The target was a GYD domain-containing protein.

Target sequence: MSTYIILSNLTDEGAKTLKHNPERIKEVNKEFEALGVKVLSQYAVLGPYDFVNIVEGPDNVQMARIAAELSSRGSVRVLTMAAIPIDEFIGSFQKKTDTAELVTSV

Starting minibinder: SEEERLERKLARLHIEFMRKNVFKVGREAGLSDEESERIVRKLLAKARRAARENGITYSRALSKYYKSIKFYEDLERLIEEAKQ

The two are predicted to dock like this:
Amino acid sequence: MSTYIILSNLTDEGAKTLKHNPERIKEVNKEFEALGVKVLSQYAVLGPYDFVNIVEGPDNVQMARIAAELSSRGSVRVLTMAAIPIDEFIGSFQKKTDTAELVTSV
Amino acid sequence: SEEERLERKLARLHIEFMRKNVFKVGREAGLSDEESERIVRKLLAKARRAARENGITYSRALSKYYKSIKFYEDLERLIEEAKQ
Repeated sequence: MSTYIILSNLTDEGAKTLKHNPERIKEVNKEFEALGVKVLSQYAVLGPYDFVNIVEGPDNVQMARIAAELSSRGSVRVLTMAAIPIDEFIGSFQKKTDTAELVTSV
Repeated sequence: SEEERLERKLARLHIEFMRKNVFKVGREAGLSDEESERIVRKLLAKARRAARENGITYSRALSKYYKSIKFYEDLERLIEEAKQ
């Protein structure tokens, strides 16, 4: 399981339906889980995107398939980013068995 | 197959979403649960027809319909019809 950041925008259709059923935003989380993605957190945001989800997913190939599946259903367009926890990234500059053992234990 | 299992799971999930929404709106409008159940069946039938007409899976047709403004327009109409 790897970490991903999903940026999404409502389509015109998705925006129109939001007033009728705002709880649909949370229903999307259940769709993710049915597709094998665990939603860790979700935010409505200001700016060029409408929502940010921090998720755990199986791998890049499956995440790309899942993103295509969700986009094909018509209410959102998504951009998916593979994410590296910052401590893992920093730790990659410290070679050595000790660092590898510490990372493996988590 | 795994694809068929996922298809059934997604269809069941969207049916659950639709039922919950219809029963909520139906109770707010003063409908009995039996009346709301009949409305659900009509909406599901529309999605099944759309699946056949567009050559897509039932779960995709359910998802697209439930996520469209057309679903809410149809729901409002069916509620009004049930109240008359």

All structures and outcomes here were predicted by a model, not measured, and real binding may differ.

## Mutant 1: S63G

Binder S63, in helix 3, hydrogen-bonded to target R73 and lay against it. With glycine there, computed binding stayed about level, and the starting design remained the incumbent. G63 only grazed R73, which suggested that the serine's hydrogen bond had been worth little.

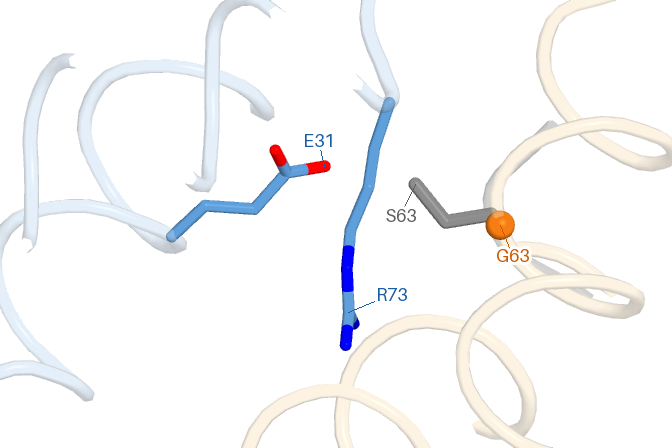
S63G beside target E31 and R73, with the old side chain gray, the new one orange and target residues blue. Throughout, dashed lines are the polar contacts of just the one model drawn; the text counts only contacts that most of the models share.

## Mutant 2: L6R and I69A

L6 in helix 1 rested on target L35, while I69 in helix 4 touched target E13, K16 and H20. The calculation showed no real preference, so neither mutation was kept. R6 still reached L35, though near the like charge of target R65. A69 touched fewer neighbors but retained a backbone hydrogen bond to E13, perhaps explaining the tolerance.

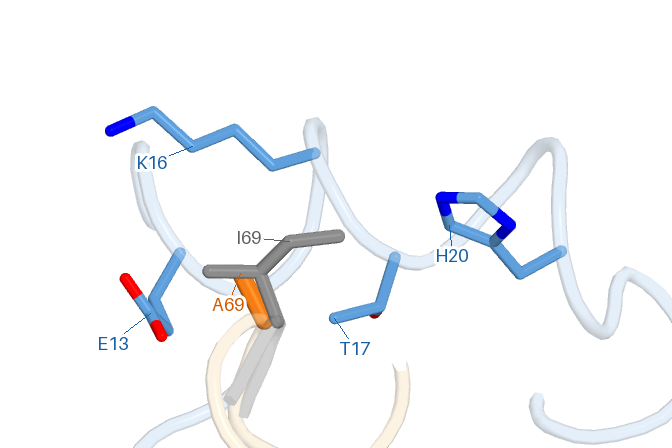
I69A with target E13, K16, T17 and H20.

## Mutant 3: A11S

A11, in helix 1, had no lasting contact with the target. The modelled interaction was essentially unchanged by serine, and the incumbent stood. S11 found no partner either, as expected of a position outside the interface.

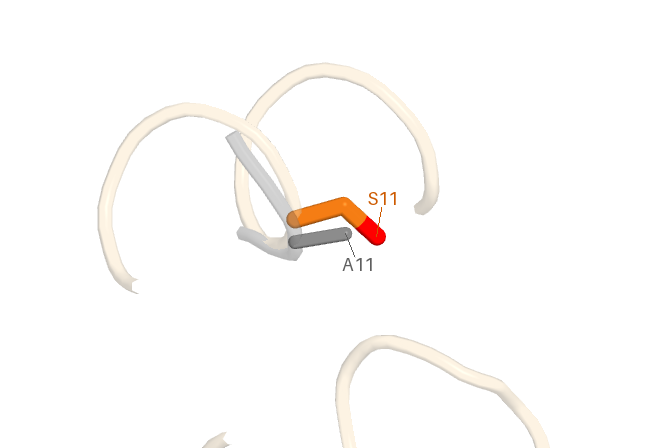
A11S, with no target residue near enough to draw.

## Mutant 4: F17N and K64T

F17 in helix 1 lay across target E27 and K30, and K64 in helix 3 leaned on target R73. Computed binding dropped sharply, and the pair was discarded. The model could no longer place the binder reliably. Losing the ring's nonpolar surface was a plausible cause, but K64T could have contributed.

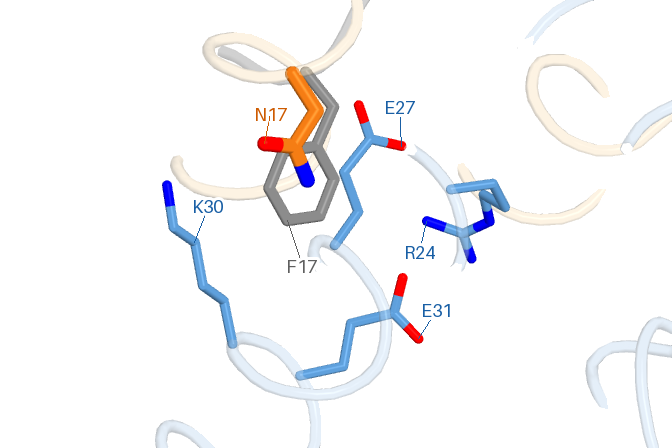
F17N with target R24, E27, K30 and E31.

## Mutant 5: Y66H and K70N

Y66 in helix 3 hydrogen-bonded to target N21 and E27 and sat against target R24; K70 only brushed target E13. The mutant was neither favored nor disfavored by the calculation and was set aside. H66 made only glancing contact, as did N70. Histidine may have partly substituted as a polar ring, though the contacts did not explain why the lost bonds cost so little.

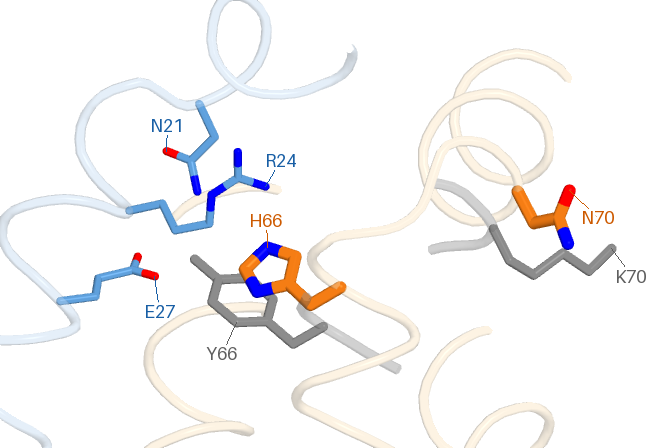
Y66H and K70N with target N21, R24 and E27.

## Mutant 6: S63W

Tryptophan replaced the helix 3 serine that hydrogen-bonded to target R73. The modelled interaction got stronger, making this the incumbent. W63 spread over target E31, L70 and R73, while binder S59 and K64 let go of R73. In this setting, the broad ring probably buried enough surface to outweigh those losses.

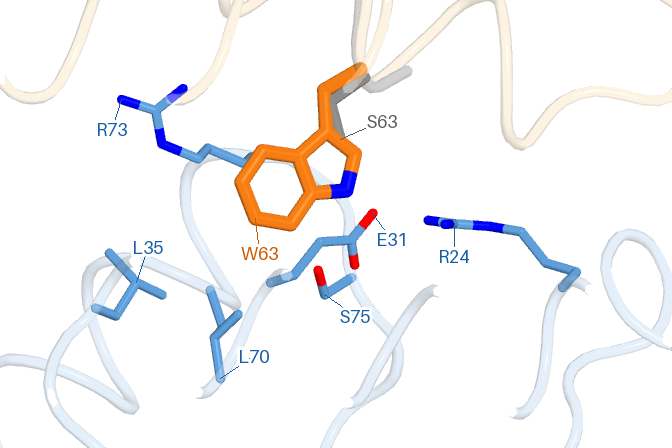
S63W among target R24, E31, L35, L70, R73 and S75.

## Mutant 7: L6P and S68T

L6 touched target L35, and the loop residue S68 skimmed target E13 and T17. Computed binding went down, so the incumbent held. Both new residues kept those contacts, leaving the decline without a clear explanation. Proline, which lacks a backbone NH, may have disturbed helix 1.

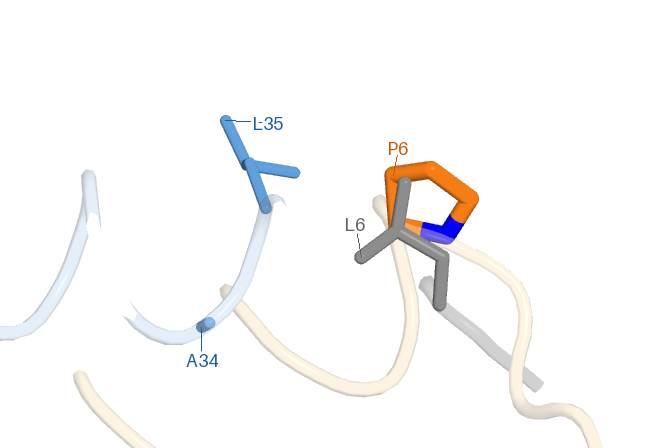
L6P next to target A34 and L35.

## Mutant 8: F17R and I69H

In the incumbent, F17 covered target E27, K30 and E31, and I69 met target E13, K16 and T17. The calculation strongly disfavored this pair, which was dropped. No dependable binding geometry emerged. As in mutant 4, suspicion fell on losing the phenylalanine, although it was again not changed alone.

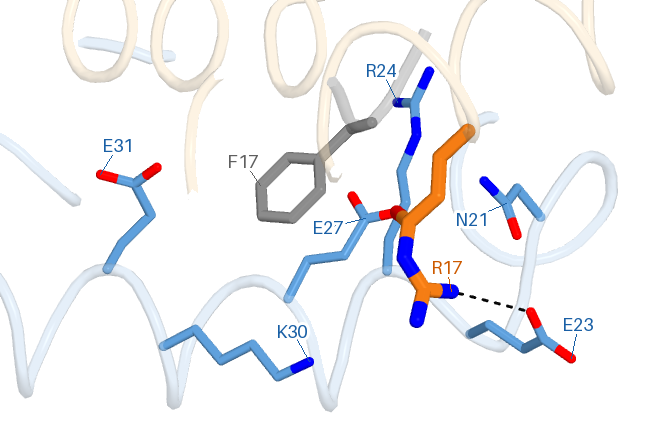
F17R with target N21, E23, R24, E27, K30 and E31.

## Mutant 9: K24R and K67D

Binder K24 in helix 1 had no steady partner, while K67 in helix 3 hydrogen-bonded to the backbone of target G74. Computed binding went up, and both mutations joined the incumbent. D67 formed salt bridges with target R24 and R73, whereas the binder's new R24 just reached target H20 and N21. Swapping a positive charge for a negative one between arginines seemed the likelier source of the gain, but it was not isolated.

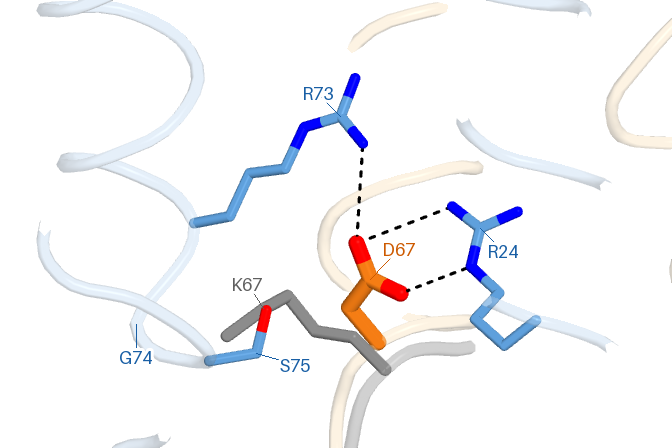
K67D with target R24, R73, G74 and S75.

## Mutant 10: W63G and I69T

W63 now rested on target E69 and R73. Binder I69 touched target E13 and K16, its backbone hydrogen-bonded to E13. The mutant was favored by the calculation and became the incumbent. T69 kept those contacts and added a side-chain hydrogen bond to E13. G63 hardly met R73, but binder L10 settled onto target E31 and L35. The new hydroxyl and this repacking may together have more than repaid the lost ring.

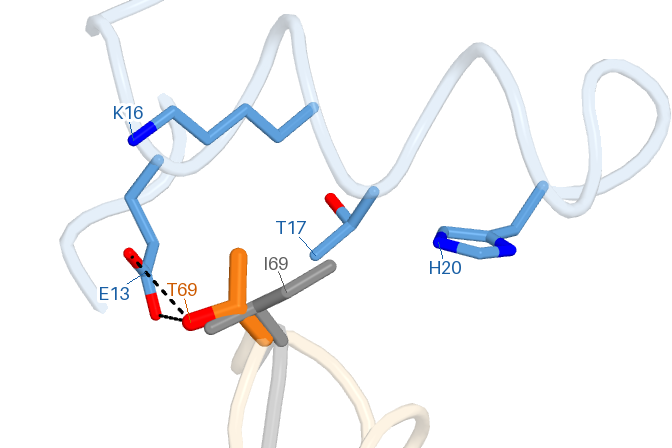
I69T with target E13, K16, T17 and H20.

## Mutant 11: L13R and Y66E

L13 in helix 1 lay against target E31, and Y66 still engaged target N21, R24 and E27. The modelled interaction became far weaker, and neither mutation was retained. The binder's placement was too uncertain for contacts to be read. E66 may have been repelled by target E27, and R13 by target K30.

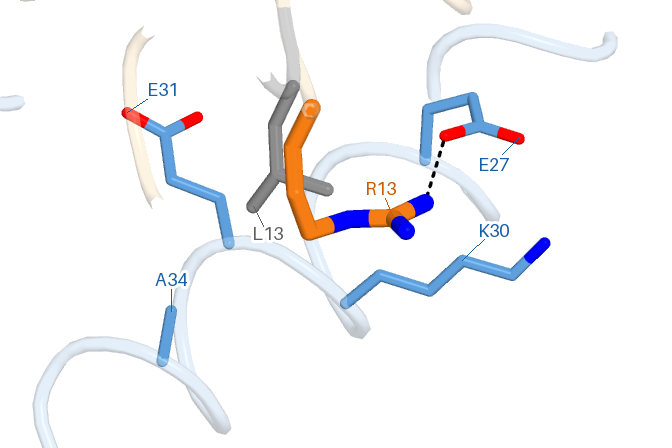
L13R with target E27, K30, E31 and A34.

## Mutant 12: M18I

M18, in helix 1, made no persistent contact with the target. Isoleucine left computed binding about where it was, and the incumbent stayed. I18 was likewise clear of the interface, which probably accounted for the indifference.

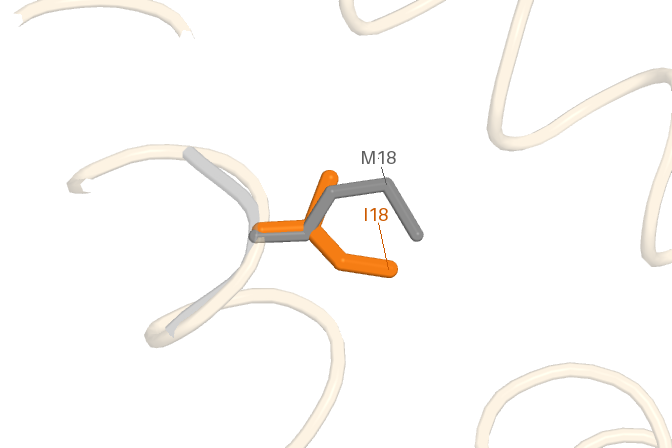
M18I, with no target residue within drawing distance.

## Mutant 13: S68R and Y72K

S68 lightly touched target E13 and T17, and Y72 in helix 4 lay on target T17 and H20. Computed binding fell steeply, and the mutant was rejected. K72 kept H20 but lost T17, while R68 grazed target E13, T17 and R73. Losing the ring, or adding positive charge near the target's arginines, could have been responsible.

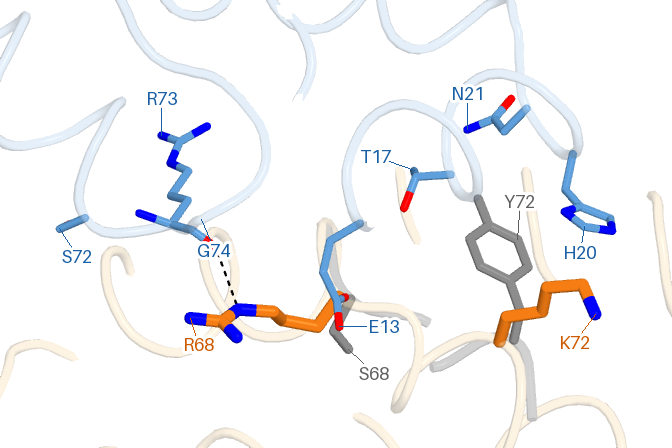
Y72K and S68R with target residues including E13, T17, H20 and R73.

## Mutant 14: Y66L

Leucine replaced the tyrosine that hydrogen-bonded to target N21 and E27 and leaned on target R24. This was heavily disfavored by the calculation, so Y66 remained. L66 still touched R24 but made no hydrogen bonds, and binder F17 shifted from target K30 and E31 toward target N21 and R24. Since histidine had been tolerated in an earlier background without those bonds, the site appeared to prefer a flat ring with a polar group.

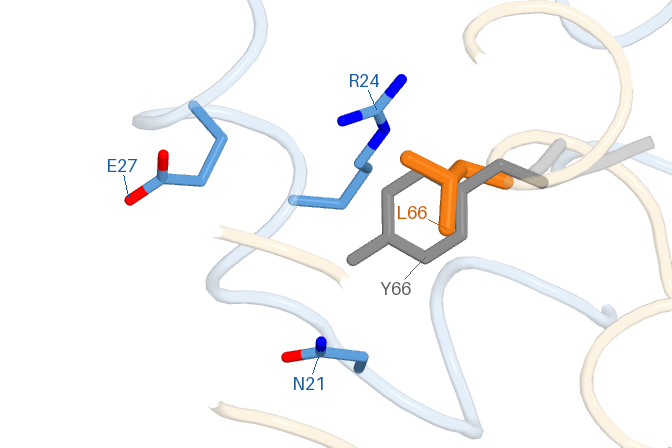
Y66L with target N21, R24 and E27.

## Mutant 15: L6M and L10G

L6 by now barely reached target A34, whereas L10 sat against target E31 and L35. The result was a weaker modelled interaction, and the incumbent was kept. M6 stayed peripheral, and G10 lost touch with the target. Glycine probably removed useful hydrophobic contact and may also have loosened helix 1, although it was not tested alone.

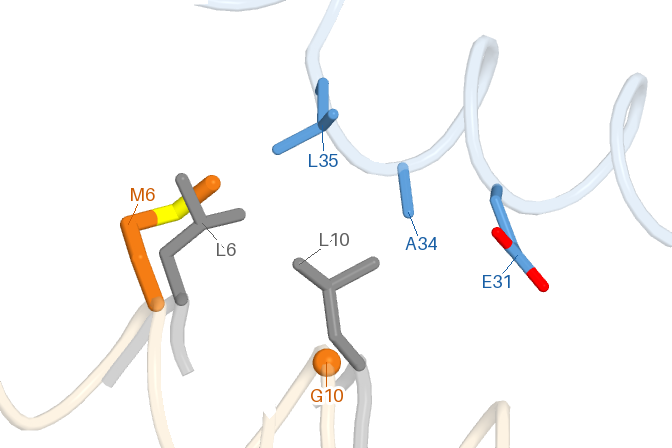
L10G and L6M with target E31, A34 and L35.

## Mutant 16: K9M and Y72H

K9 in helix 1 contacted target A34, and Y72 covered target T17 and H20. Computed binding declined, and the pair was not carried forward. M9 kept A34, while H72 gained a hydrogen bond to H20 but lost T17. The echo of mutant 13 suggested that spanning T17 and H20 mattered, though each case involved another mutation.

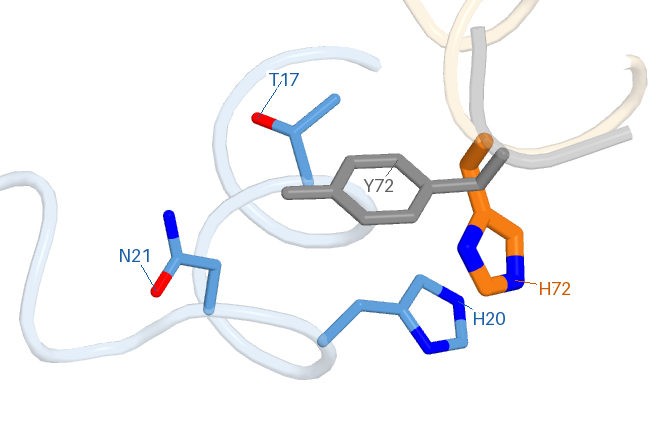
Y72H with target T17, H20 and N21.

## Mutant 17: D67W

D67 held the salt bridges to target R24 and R73. Tryptophan made the modelled interaction much weaker, and the aspartate stayed. W67 lay against target R24, E27 and V28, with backbone hydrogen bonds to target R24 and S75, but binder L10, H14 and F17 lost their packing against target E31. Bulk apparently could not replace charge pairing and may have displaced helix 1.

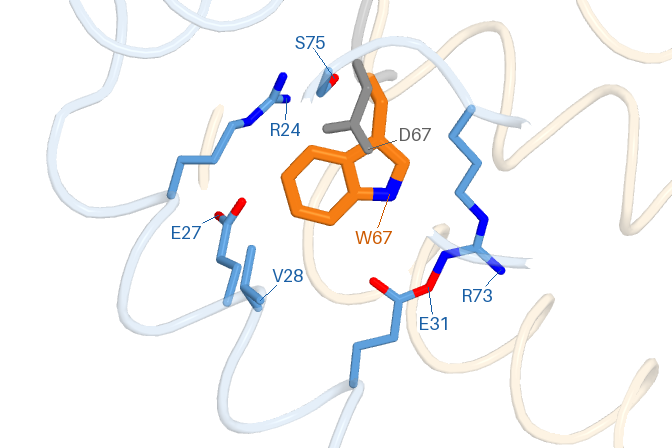
D67W among target R24, E27, V28, E31, R73 and S75.

## Mutant 18: H14I and N21E

In helix 1, H14 touched and hydrogen-bonded to target E31, and binder N21 just brushed target N21. The calculation favored the pair, which became the incumbent. I14 rested on E31 without the hydrogen bond, E21 came into fuller contact with target N21, and binder L13 picked up target K30. A closer fit along the helix was a plausible reason, with neither mutation separately credited.

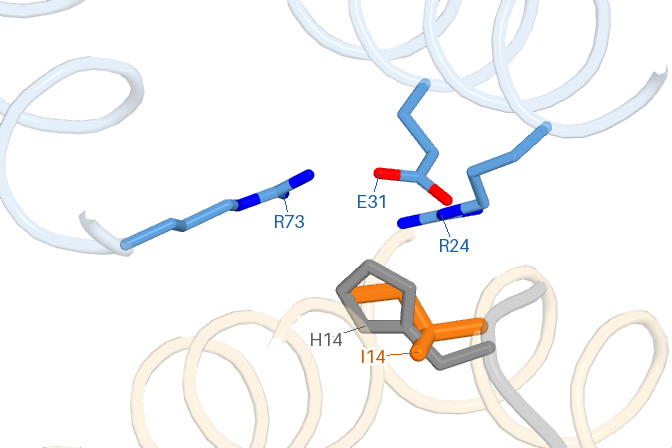
H14I with target R24, E31 and R73.

## The resulting design

Mutant 18 was the best overall, carrying H14I, N21E, K24R, S63G, K67D and I69T. Its computed binding was far above that of the start, and its interface was confidently predicted.

Final sequence: SEEERLERKLARLIIEFMRKEVFRVGREAGLSDEESERIVRKLLAKARRAARENGITYSRALGKYYDSTKFYEDLERLIEEAKQ

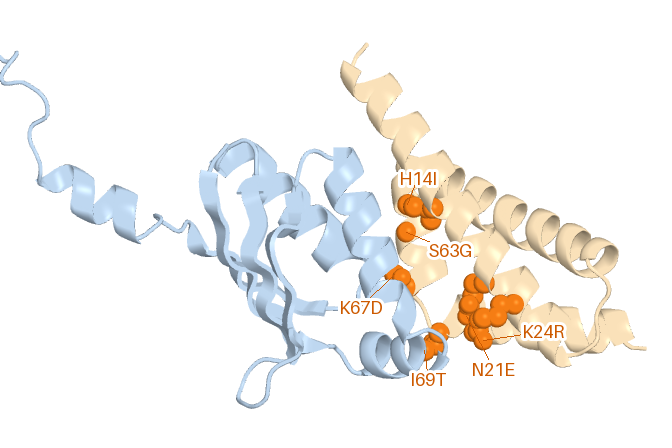
The final complex, with the target pale blue, the binder pale orange and side chains that differ from the start as orange spheres.

## What the predictions favored

Along binder helix 1, the predictions favored nonpolar side chains (L10, L13, I14 and F17) covering target L35 and the side chains of target E27, K30 and E31, whose carbon stems offer packing surface despite their charged tips. In helix 3, they favored a polar aromatic at 66, facing target N21 and E27, and an acid at 67, between target R24 and R73. Single mutations gave these two positions the clearest support. In helix 4, paired mutations pointed to a small hydrogen-bond donor at 69 for target E13 and a tyrosine at 72 across target T17 and H20.

Binder positions 11 and 18 tolerated the changes tried, and the value of bulk at 63 seemed to depend on its surroundings. The predictions argued against leucine at 66 and tryptophan at 67. Less certainly, because these came in pairs, they also argued against replacing F17 or Y72, proline at 6, glycine at 10, arginine at 13 or 68, and glutamate at 66.